# Shaping a minibinder interface against ribonuclease VapC

The target is ribonuclease VapC from a Gammaproteobacteria bacterium.

Target sequence: MILVDTSIWIDYFNAYASREAGFLTLCIAQSRPIVLPGLVLTETLQGVRDAASAARVAGVLSTFELTPEFERSDHEQAAAIYRTCRARGSTPRSAIDCLIAQLCLRYGYELLTHDRDFEGIARCFPLKRVSPDPGVQELAAPYPVSSTALSRRRASAPRRSSRA

Starting binder sequence: SKKEKARKKIENLFLALRNDVSYILERYLEEGGTEEELMEAINEEVEKTKDRMKELAEEAGVEFDEEDANRRIEEVIKERLEHYGVKVNQ

Folding the sequences together gives this model.
Amino acid sequence: MILVDTSIWIDYFNAYASREAGFLTLCIAQSRPIVLPGLVLTETLQGVRDAASAARVAGVLSTFELTPEFERSDHEQAAAIYRTCRARGSTPRSAIDCLIAQLCLRYGYELLTHDRDFEGIARCFPLKRVSPDPGVQELAAPYPVSSTALSRRRASAPRRSSRA
Amino acid sequence: SKKEKARKKIENLFLALRNDVSYILERYLEEGGTEEELMEAINEEVEKTKDRMKELAEEAGVEFDEEDANRRIEEVIKERLEHYGVKVNQ
């Protein structure tokens, strides 16, 4: 199961052709399991400029399963992630990043993100991250198939910023 | 509802197609190719996406208006071509 963080959803909705947004697009076309943390839902919606666009984005996001609700121990473990990373010189930038990492570590999700703060967490904890393979040759994926011989290449590194 | 969820998934497939067209256009501008190759790649993705929309509609018992979908897809392609400054003969 793949957990997609806010930065990738923003690229997706803005049609910004990052490698990670391309991987998300492929997952959606193939109906691959994607989980949505409530925190990511909130961050994504708060970034949308107008109410009509926010309603459309919320409608799309409502088709994905939310992650389980946080327990008290999840908050305590997220704080421990922060302290451990700080002690090793990789201070996380936000509590939200530590909570997302906690979900990935607890439930075994693979994280799809740009965010460099997760690189620091990954040095301290066994955080599974999706690496959109530069060797994937095609953007488009077939609908769900039984074939095992799929190999694809995506477009190279991102070239433009999204519009404000 | 089941029908409402399917309609929202179909809406997401229009967004996914817009992103696929964007990736195709970025590769075309970076790597080159003919207009024929560009449009063939775009049309292949369009057909795959329409097939997926039809499957979702059928599964949920929702009517799929292919004529409206074709119109909306044409607008997606035009908008993406304009965004990237790519002209093709029509």

All structures and binding outcomes here are a model's predictions, not measurements.

## The periphery of helices 1 and 2

The first variant mutates the binder's glutamate 31 to glutamine, and it ranks about the same as the start. Glu31, on helix 1, has no lasting contact with the target, whereas the glutamine hydrogen-bonds to the backbone of target Pro144 in a shifted pose. The extra bond brings no evident benefit, and the starting sequence remains the working design.

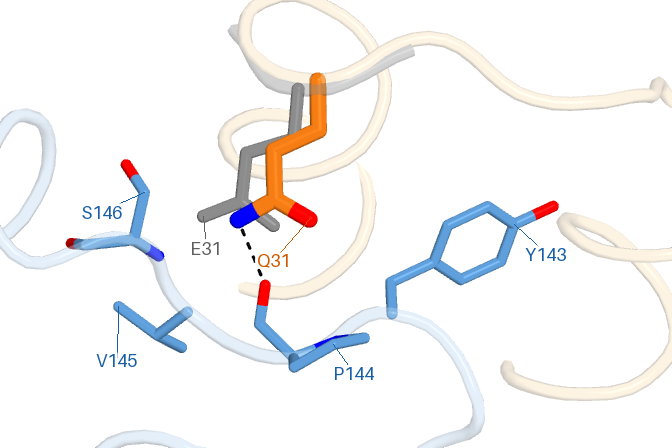
Glutamate 31 (gray, old binder overlaid on the new pose) to glutamine (orange), with target Tyr143, Pro144, Val145 and Ser146 in blue. These views use one predicted model apiece and draw its polar contacts as dashes; some don't hold up in repeat predictions, and the text doesn't count them.

Mutating glutamate 55 to glycine gives a predicted loss. Neither residue holds onto the target, but the pose moves: binder Lys5 and Lys8 leave target Thr63 and Gly59, while binder Leu15 reaches target Val60 and binder Arg27 bonds to the target's Pro144 backbone. Flexible glycine may loosen helix 2 and so disturb the interface indirectly.

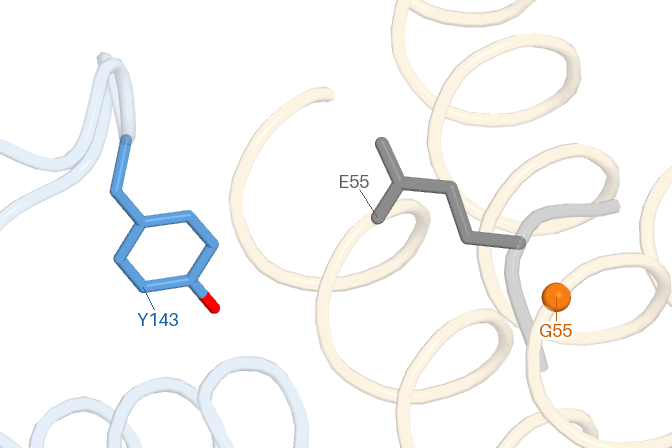
Glutamate 55 to glycine, with target Tyr143.

## Contacts with target Ala17, Ser31 and Ala140

With tyrosine 23 to arginine and arginine 52 to lysine together, computed binding goes down sharply. Binder Tyr23 lies against target Ala17 and Gly22 and hydrogen-bonds to the backbone of Ser18 and Gly22, while binder Arg52 bonds to target Ser31. The variant cannot be placed reliably on the target, and neither mutation can be blamed alone.

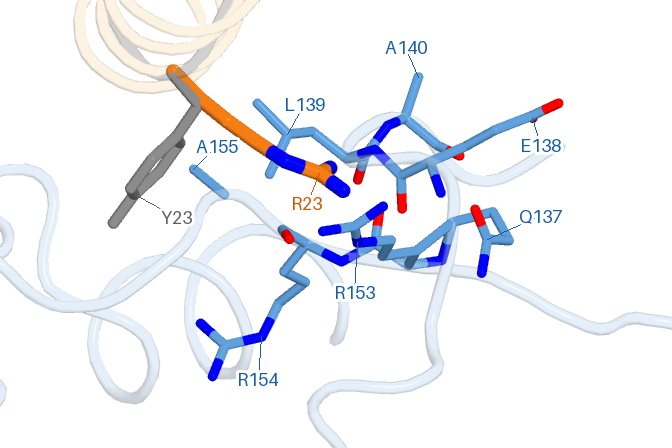
Tyrosine 23 to arginine, overlaid on the earlier pose, with target Gln137 to Ala140 and Arg153 to Ala155.

Changing glutamate 45 to alanine brings a large predicted gain. Glu45, on helix 2, rests against target Ala140. The alanine keeps no regular contact, and the binder resettles with its Asn19 now touching target Thr25. Removing a charged group from beside a nonpolar residue may let helix 1 seat better. This variant becomes the working design.

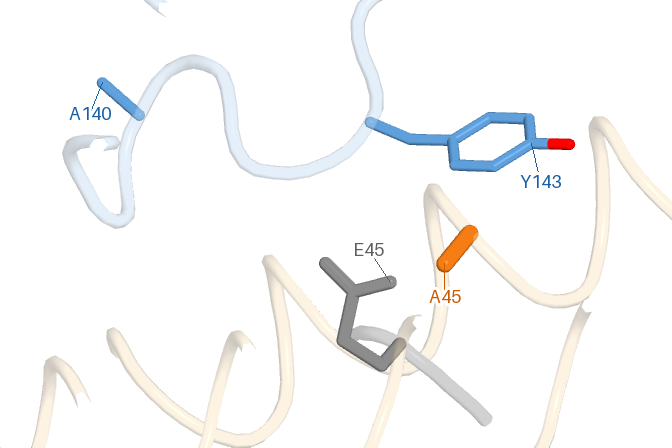
Glutamate 45 to alanine, with target Ala140 and Tyr143.

## The aromatic patch at target Tyr12 and Phe13

The modelled interaction gets weaker on mutating leucine 15 to methionine. Binder Leu15 nestles against target Tyr12, Phe13 and Val60, and methionine keeps only the aromatic pair. Binder Asn12 swaps a hydrogen bond to target Tyr12 for one to Thr63 and leaves Ile28, while binder Lys5 loses target Thr63. Branched leucine seems to fit this patch better than a longer, more flexible chain.

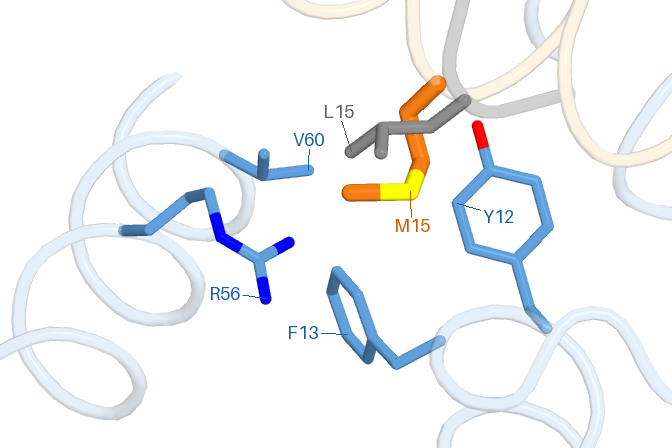
Leucine 15 to methionine, with target Tyr12, Phe13, Arg56 and Val60.

A variant combining leucine 15 to proline with glutamate 26 to leucine ranks far worse. The binder adopts a different pose, in which Pro15 only grazes target Tyr12. Binder Leu26 scarcely reaches target Ala17, where the glutamate had rested. Proline lacks the backbone amide hydrogen that a helix uses, making it a plausible cause, though this pair cannot separate the two effects.

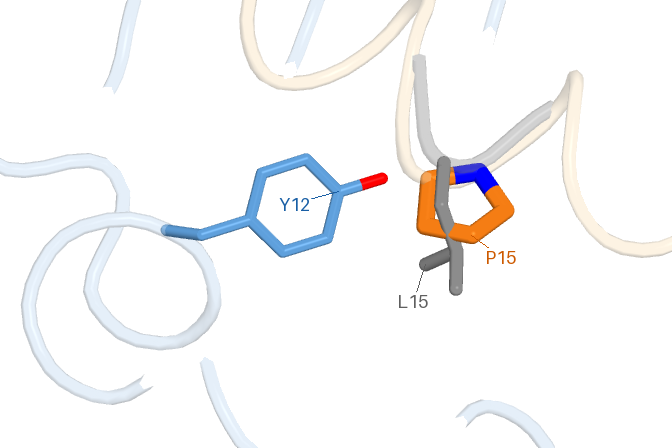
Leucine 15 to proline, with the old binder overlaid on the new pose beside target Tyr12.

## Helix 2 and the first turns of helix 1

Mutating alanine 41 to lysine makes a poorer predicted binder. Ala41, on helix 2, just brushes target Pro142, and lysine finds no stable partner. As the pose shifts, binder Ser22 loses its hydrogen bond to the backbone of target Ala15, suggesting that a long side chain here unsettles helix 1.

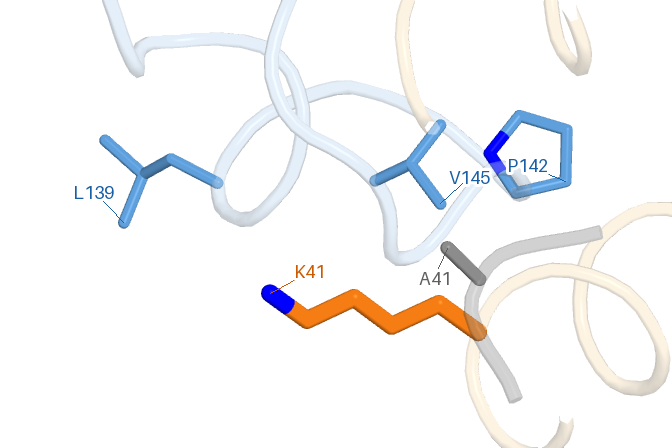
Alanine 41 to lysine, with target Leu139, Pro142 and Val145.

Lysine 5 to glycine produces a large predicted loss. Binder Lys5 leans on target Thr63, which glycine hardly reaches in the shifted pose. Lysine's methylene groups offer packing surface, and glycine probably both removes that surface and frays the start of the helix.

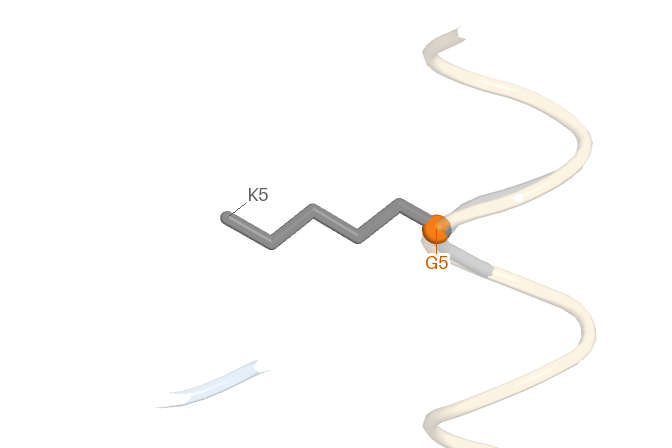
Lysine 5 to glycine, with the old binder overlaid on the new pose.

Computed binding is essentially unchanged by aspartate 51 to leucine, and the mutation is not kept. Neither side chain at this helix 2 position engages the target consistently. The pose shifts, and binder Asn19 and Ser22 both lose contact with target Ala15. Losing the Ser22 bond therefore need not be costly, so it is an incomplete explanation for the result at position 41.

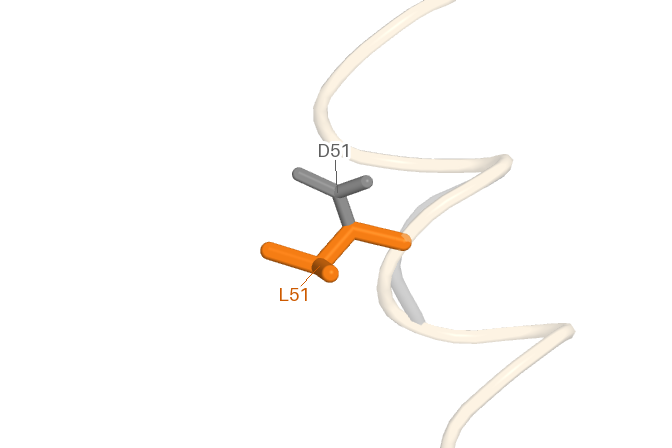
Aspartate 51 to leucine, with the old binder overlaid on the new pose.

Pairing lysine 8 to glutamate with arginine 80 to glutamine makes the modelled interaction much weaker. Binder Lys8 hydrogen-bonds to target Ser62 and lies against Thr63, whereas Glu8 meets only target Gly59. On helix 3, Gln80 gives up the arginine's faint contact with target Ala15. Binder Lys5, Ser22 and Glu26 also lose contacts. The charge reversal may displace helix 1, but its effect is not isolated.

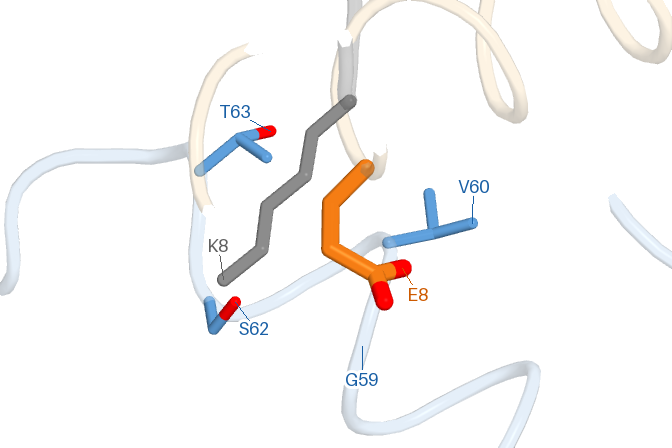
Lysine 8 to glutamate, with target Gly59, Val60, Ser62 and Thr63.

The alanine 41 to arginine variant ranks worse. Arginine makes fuller contact with target Pro142 than alanine does, yet the pose shifts and binder Ser22 again loses its bond to target Ala15. Both long, positive replacements fare poorly here, which suggests that bulk, charge or both are unwelcome, even when they add a contact.

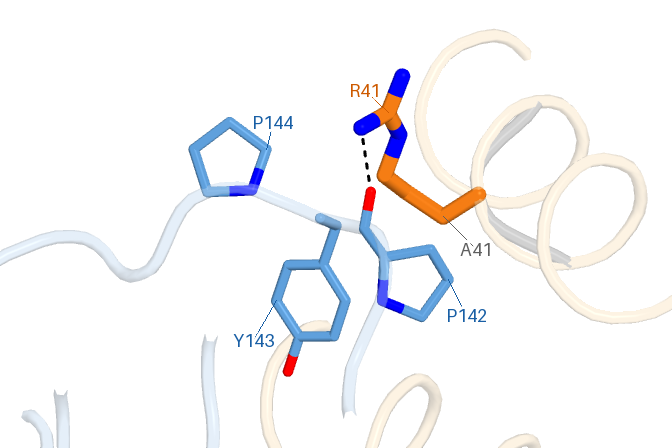
Alanine 41 to arginine, with the old binder overlaid on the new pose beside target Pro142, Tyr143 and Pro144.

## Helix 1 along target residues 12 to 18

Computed binding drops steeply when the mutation is arginine 18 to phenylalanine. Binder Arg18 hydrogen-bonds to the backbone of target Phe13 and sits against Ala15. A phenyl ring cannot donate that bond and is less able to bend around its neighbours. Either could matter, but the variant has no dependable pose to inspect.

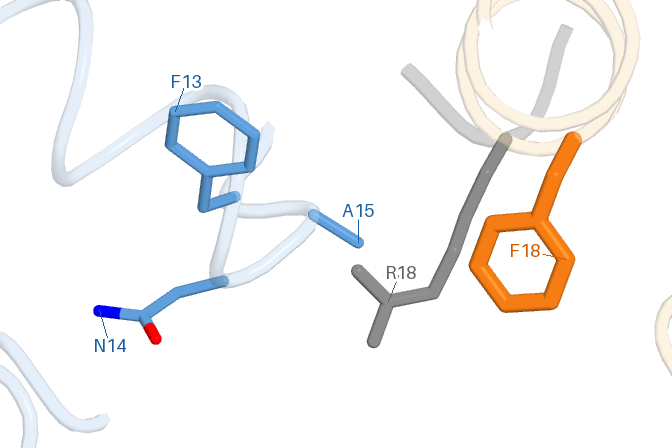
Arginine 18 to phenylalanine, with target Phe13, Asn14 and Ala15.

Arginine 18 to proline, together with tyrosine 23 to phenylalanine, gives a far poorer predicted binder. In the working design, Arg18 meets target Phe13 and Ala15, and Tyr23 meets target Ala17. The variant's placement is uncertain. Proline could both remove the arginine's contacts and distort helix 1, so the result says little about the tyrosine hydroxyl.

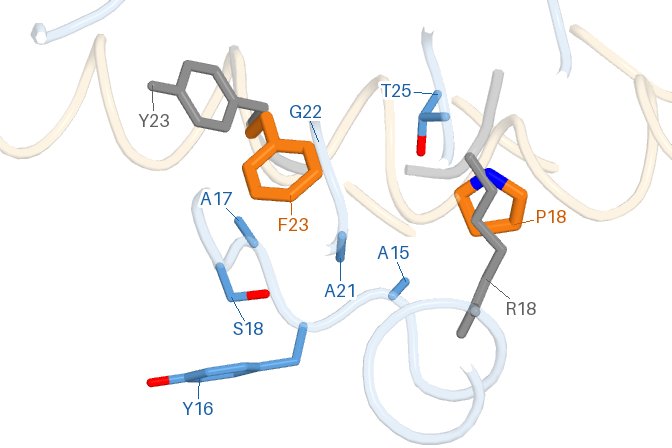
Arginine 18 to proline and tyrosine 23 to phenylalanine, overlaid on the earlier pose, with target Ala15 to Ser18, Ala21, Gly22 and Thr25.

On its own, leucine 15 to proline ranks far worse. The leucine's fit against target Tyr12, Phe13 and Val60 gives way to a complex with no well-defined arrangement. Proline here is thus enough for a large predicted loss without any change at position 26, probably through both poorer packing and a disrupted helix.

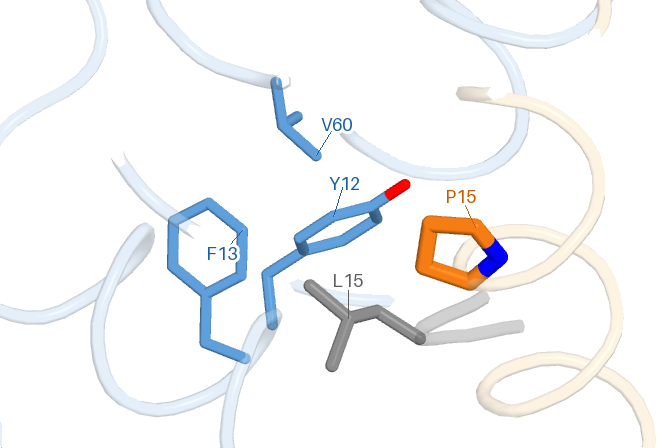
Leucine 15 to proline, with target Tyr12, Phe13 and Val60.

With tyrosine 23 to glutamine, the modelled interaction gets stronger. In the working design, Tyr23 touches only target Ala17, having lost the backbone bonds it made at the start. Glutamine keeps that contact, reaches target Gly22 and Pro142 in a shifted pose, and hydrogen-bonds to the backbone of target Ser18. A slim, flexible amide may reach this loop's backbone more easily than a rigid phenol. Gln23 joins Ala45 in the working design.

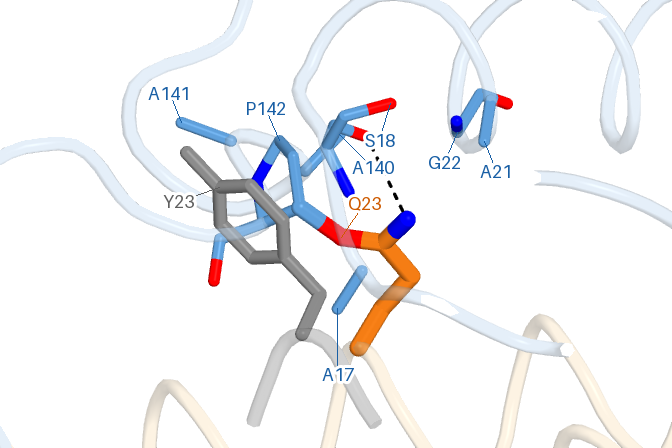
Tyrosine 23 to glutamine, with target residues including Ala17, Ser18, Gly22 and Pro142.

Mutating asparagine 19 to tyrosine causes a large predicted loss. Binder Asn19 hydrogen-bonds to the backbone of target Tyr12 and fits among target Tyr12, Ala15 and Thr25. No trustworthy pose emerges with tyrosine, whose ring is probably too big for a site that suits a short amide.

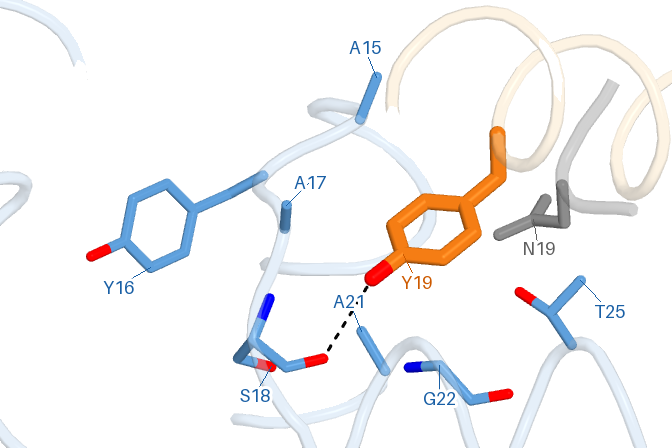
Asparagine 19 to tyrosine, with target Ala15 to Ser18, Ala21, Gly22 and Thr25.

## The target helix from Gly59 to Thr63

When lysine 8 to tyrosine is combined with arginine 71 to glutamate, computed binding goes up. Binder Lys8 contacts target Gly59 and Thr63 and bonds to Ser62, while Tyr8 lies over target Gly59 and Val60 in a shifted pose. Glycine leaves an open surface that can suit a flat ring, and valine offers a nonpolar neighbour. Position 71, on binder helix 3, has no persistent target contact with either residue, but an indirect contribution cannot be excluded. Both mutations enter the working design.

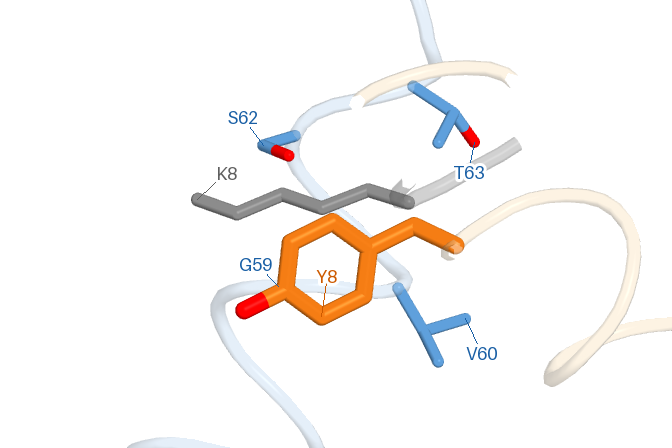
Lysine 8 to tyrosine, with target Gly59, Val60, Ser62 and Thr63.

Lysine 5 to glutamine leaves the ranking about level. Glutamine preserves the packing against target Thr63 and adds a hydrogen bond to the backbone of target Ser62, while binder Gln23 regains target Gly22. Set beside the glycine variant, this suggests that a helix-friendly side chain long enough to reach the target matters more than charge. Lys5 stays.

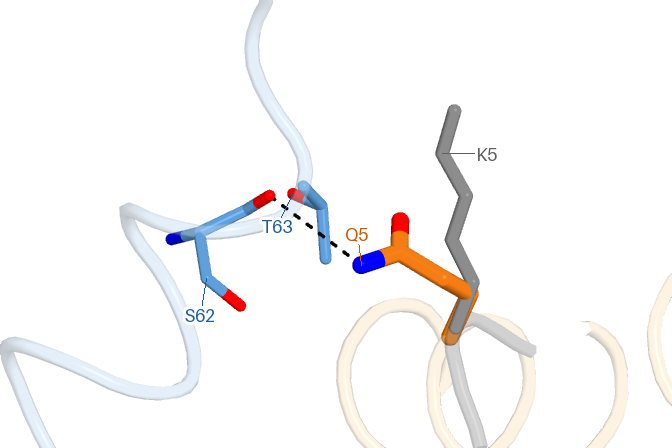
Lysine 5 to glutamine, with target Ser62 and Thr63.

## The interface as a whole

The best design carries lysine 8 to tyrosine, tyrosine 23 to glutamine, glutamate 45 to alanine and arginine 71 to glutamate. It ranks far better than the start, and its interface is predicted with confidence.

Final binder sequence: SKKEKARYKIENLFLALRNDVSQILERYLEEGGTEEELMEAINEAVEKTKDRMKELAEEAGVEFDEEDANERIEEVIKERLEHYGVKVNQ

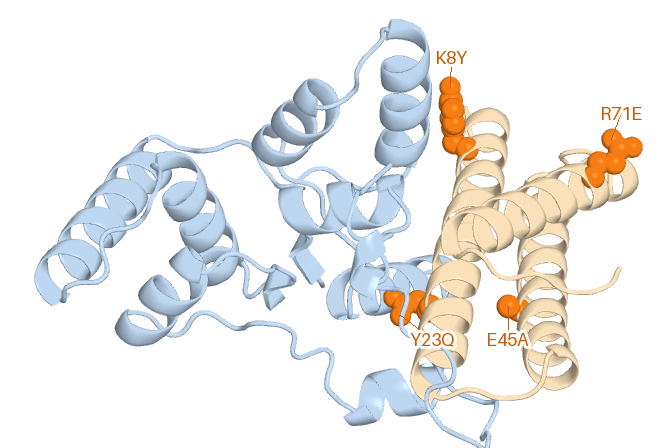
The whole final complex, with the target pale blue, the binder pale orange and the side chains that differ from the start as orange spheres.

The predictions favor a binder that lays one intact helix across target Tyr12, Phe13 and the adjoining loop. At its centre, position 15 suits a branched, nonpolar leucine, flanked by the short amides Asn12 and Asn19, which hydrogen-bond to target Tyr12. Arginine is preferred among the residues tried at 18, although in the final complex it retains only its packing against target Ala15. Glutamine at 23 supplies a flexible partner for the backbone of target Ser18.

Near the start of that helix, the predictions favor lysine or glutamine at 5 against target Thr63, and tyrosine at 8 over target Gly59 and Val60, the latter tested only alongside binder Glu71. On helix 2, Arg52 hydrogen-bonds to target Ala29 and Ser31, while positions 41 and 45 do better with small, neutral alanine than with the charged residues tried. The changes to avoid are proline or glycine within the helices, aromatic rings at 18 or 19, and long, positive side chains at 41.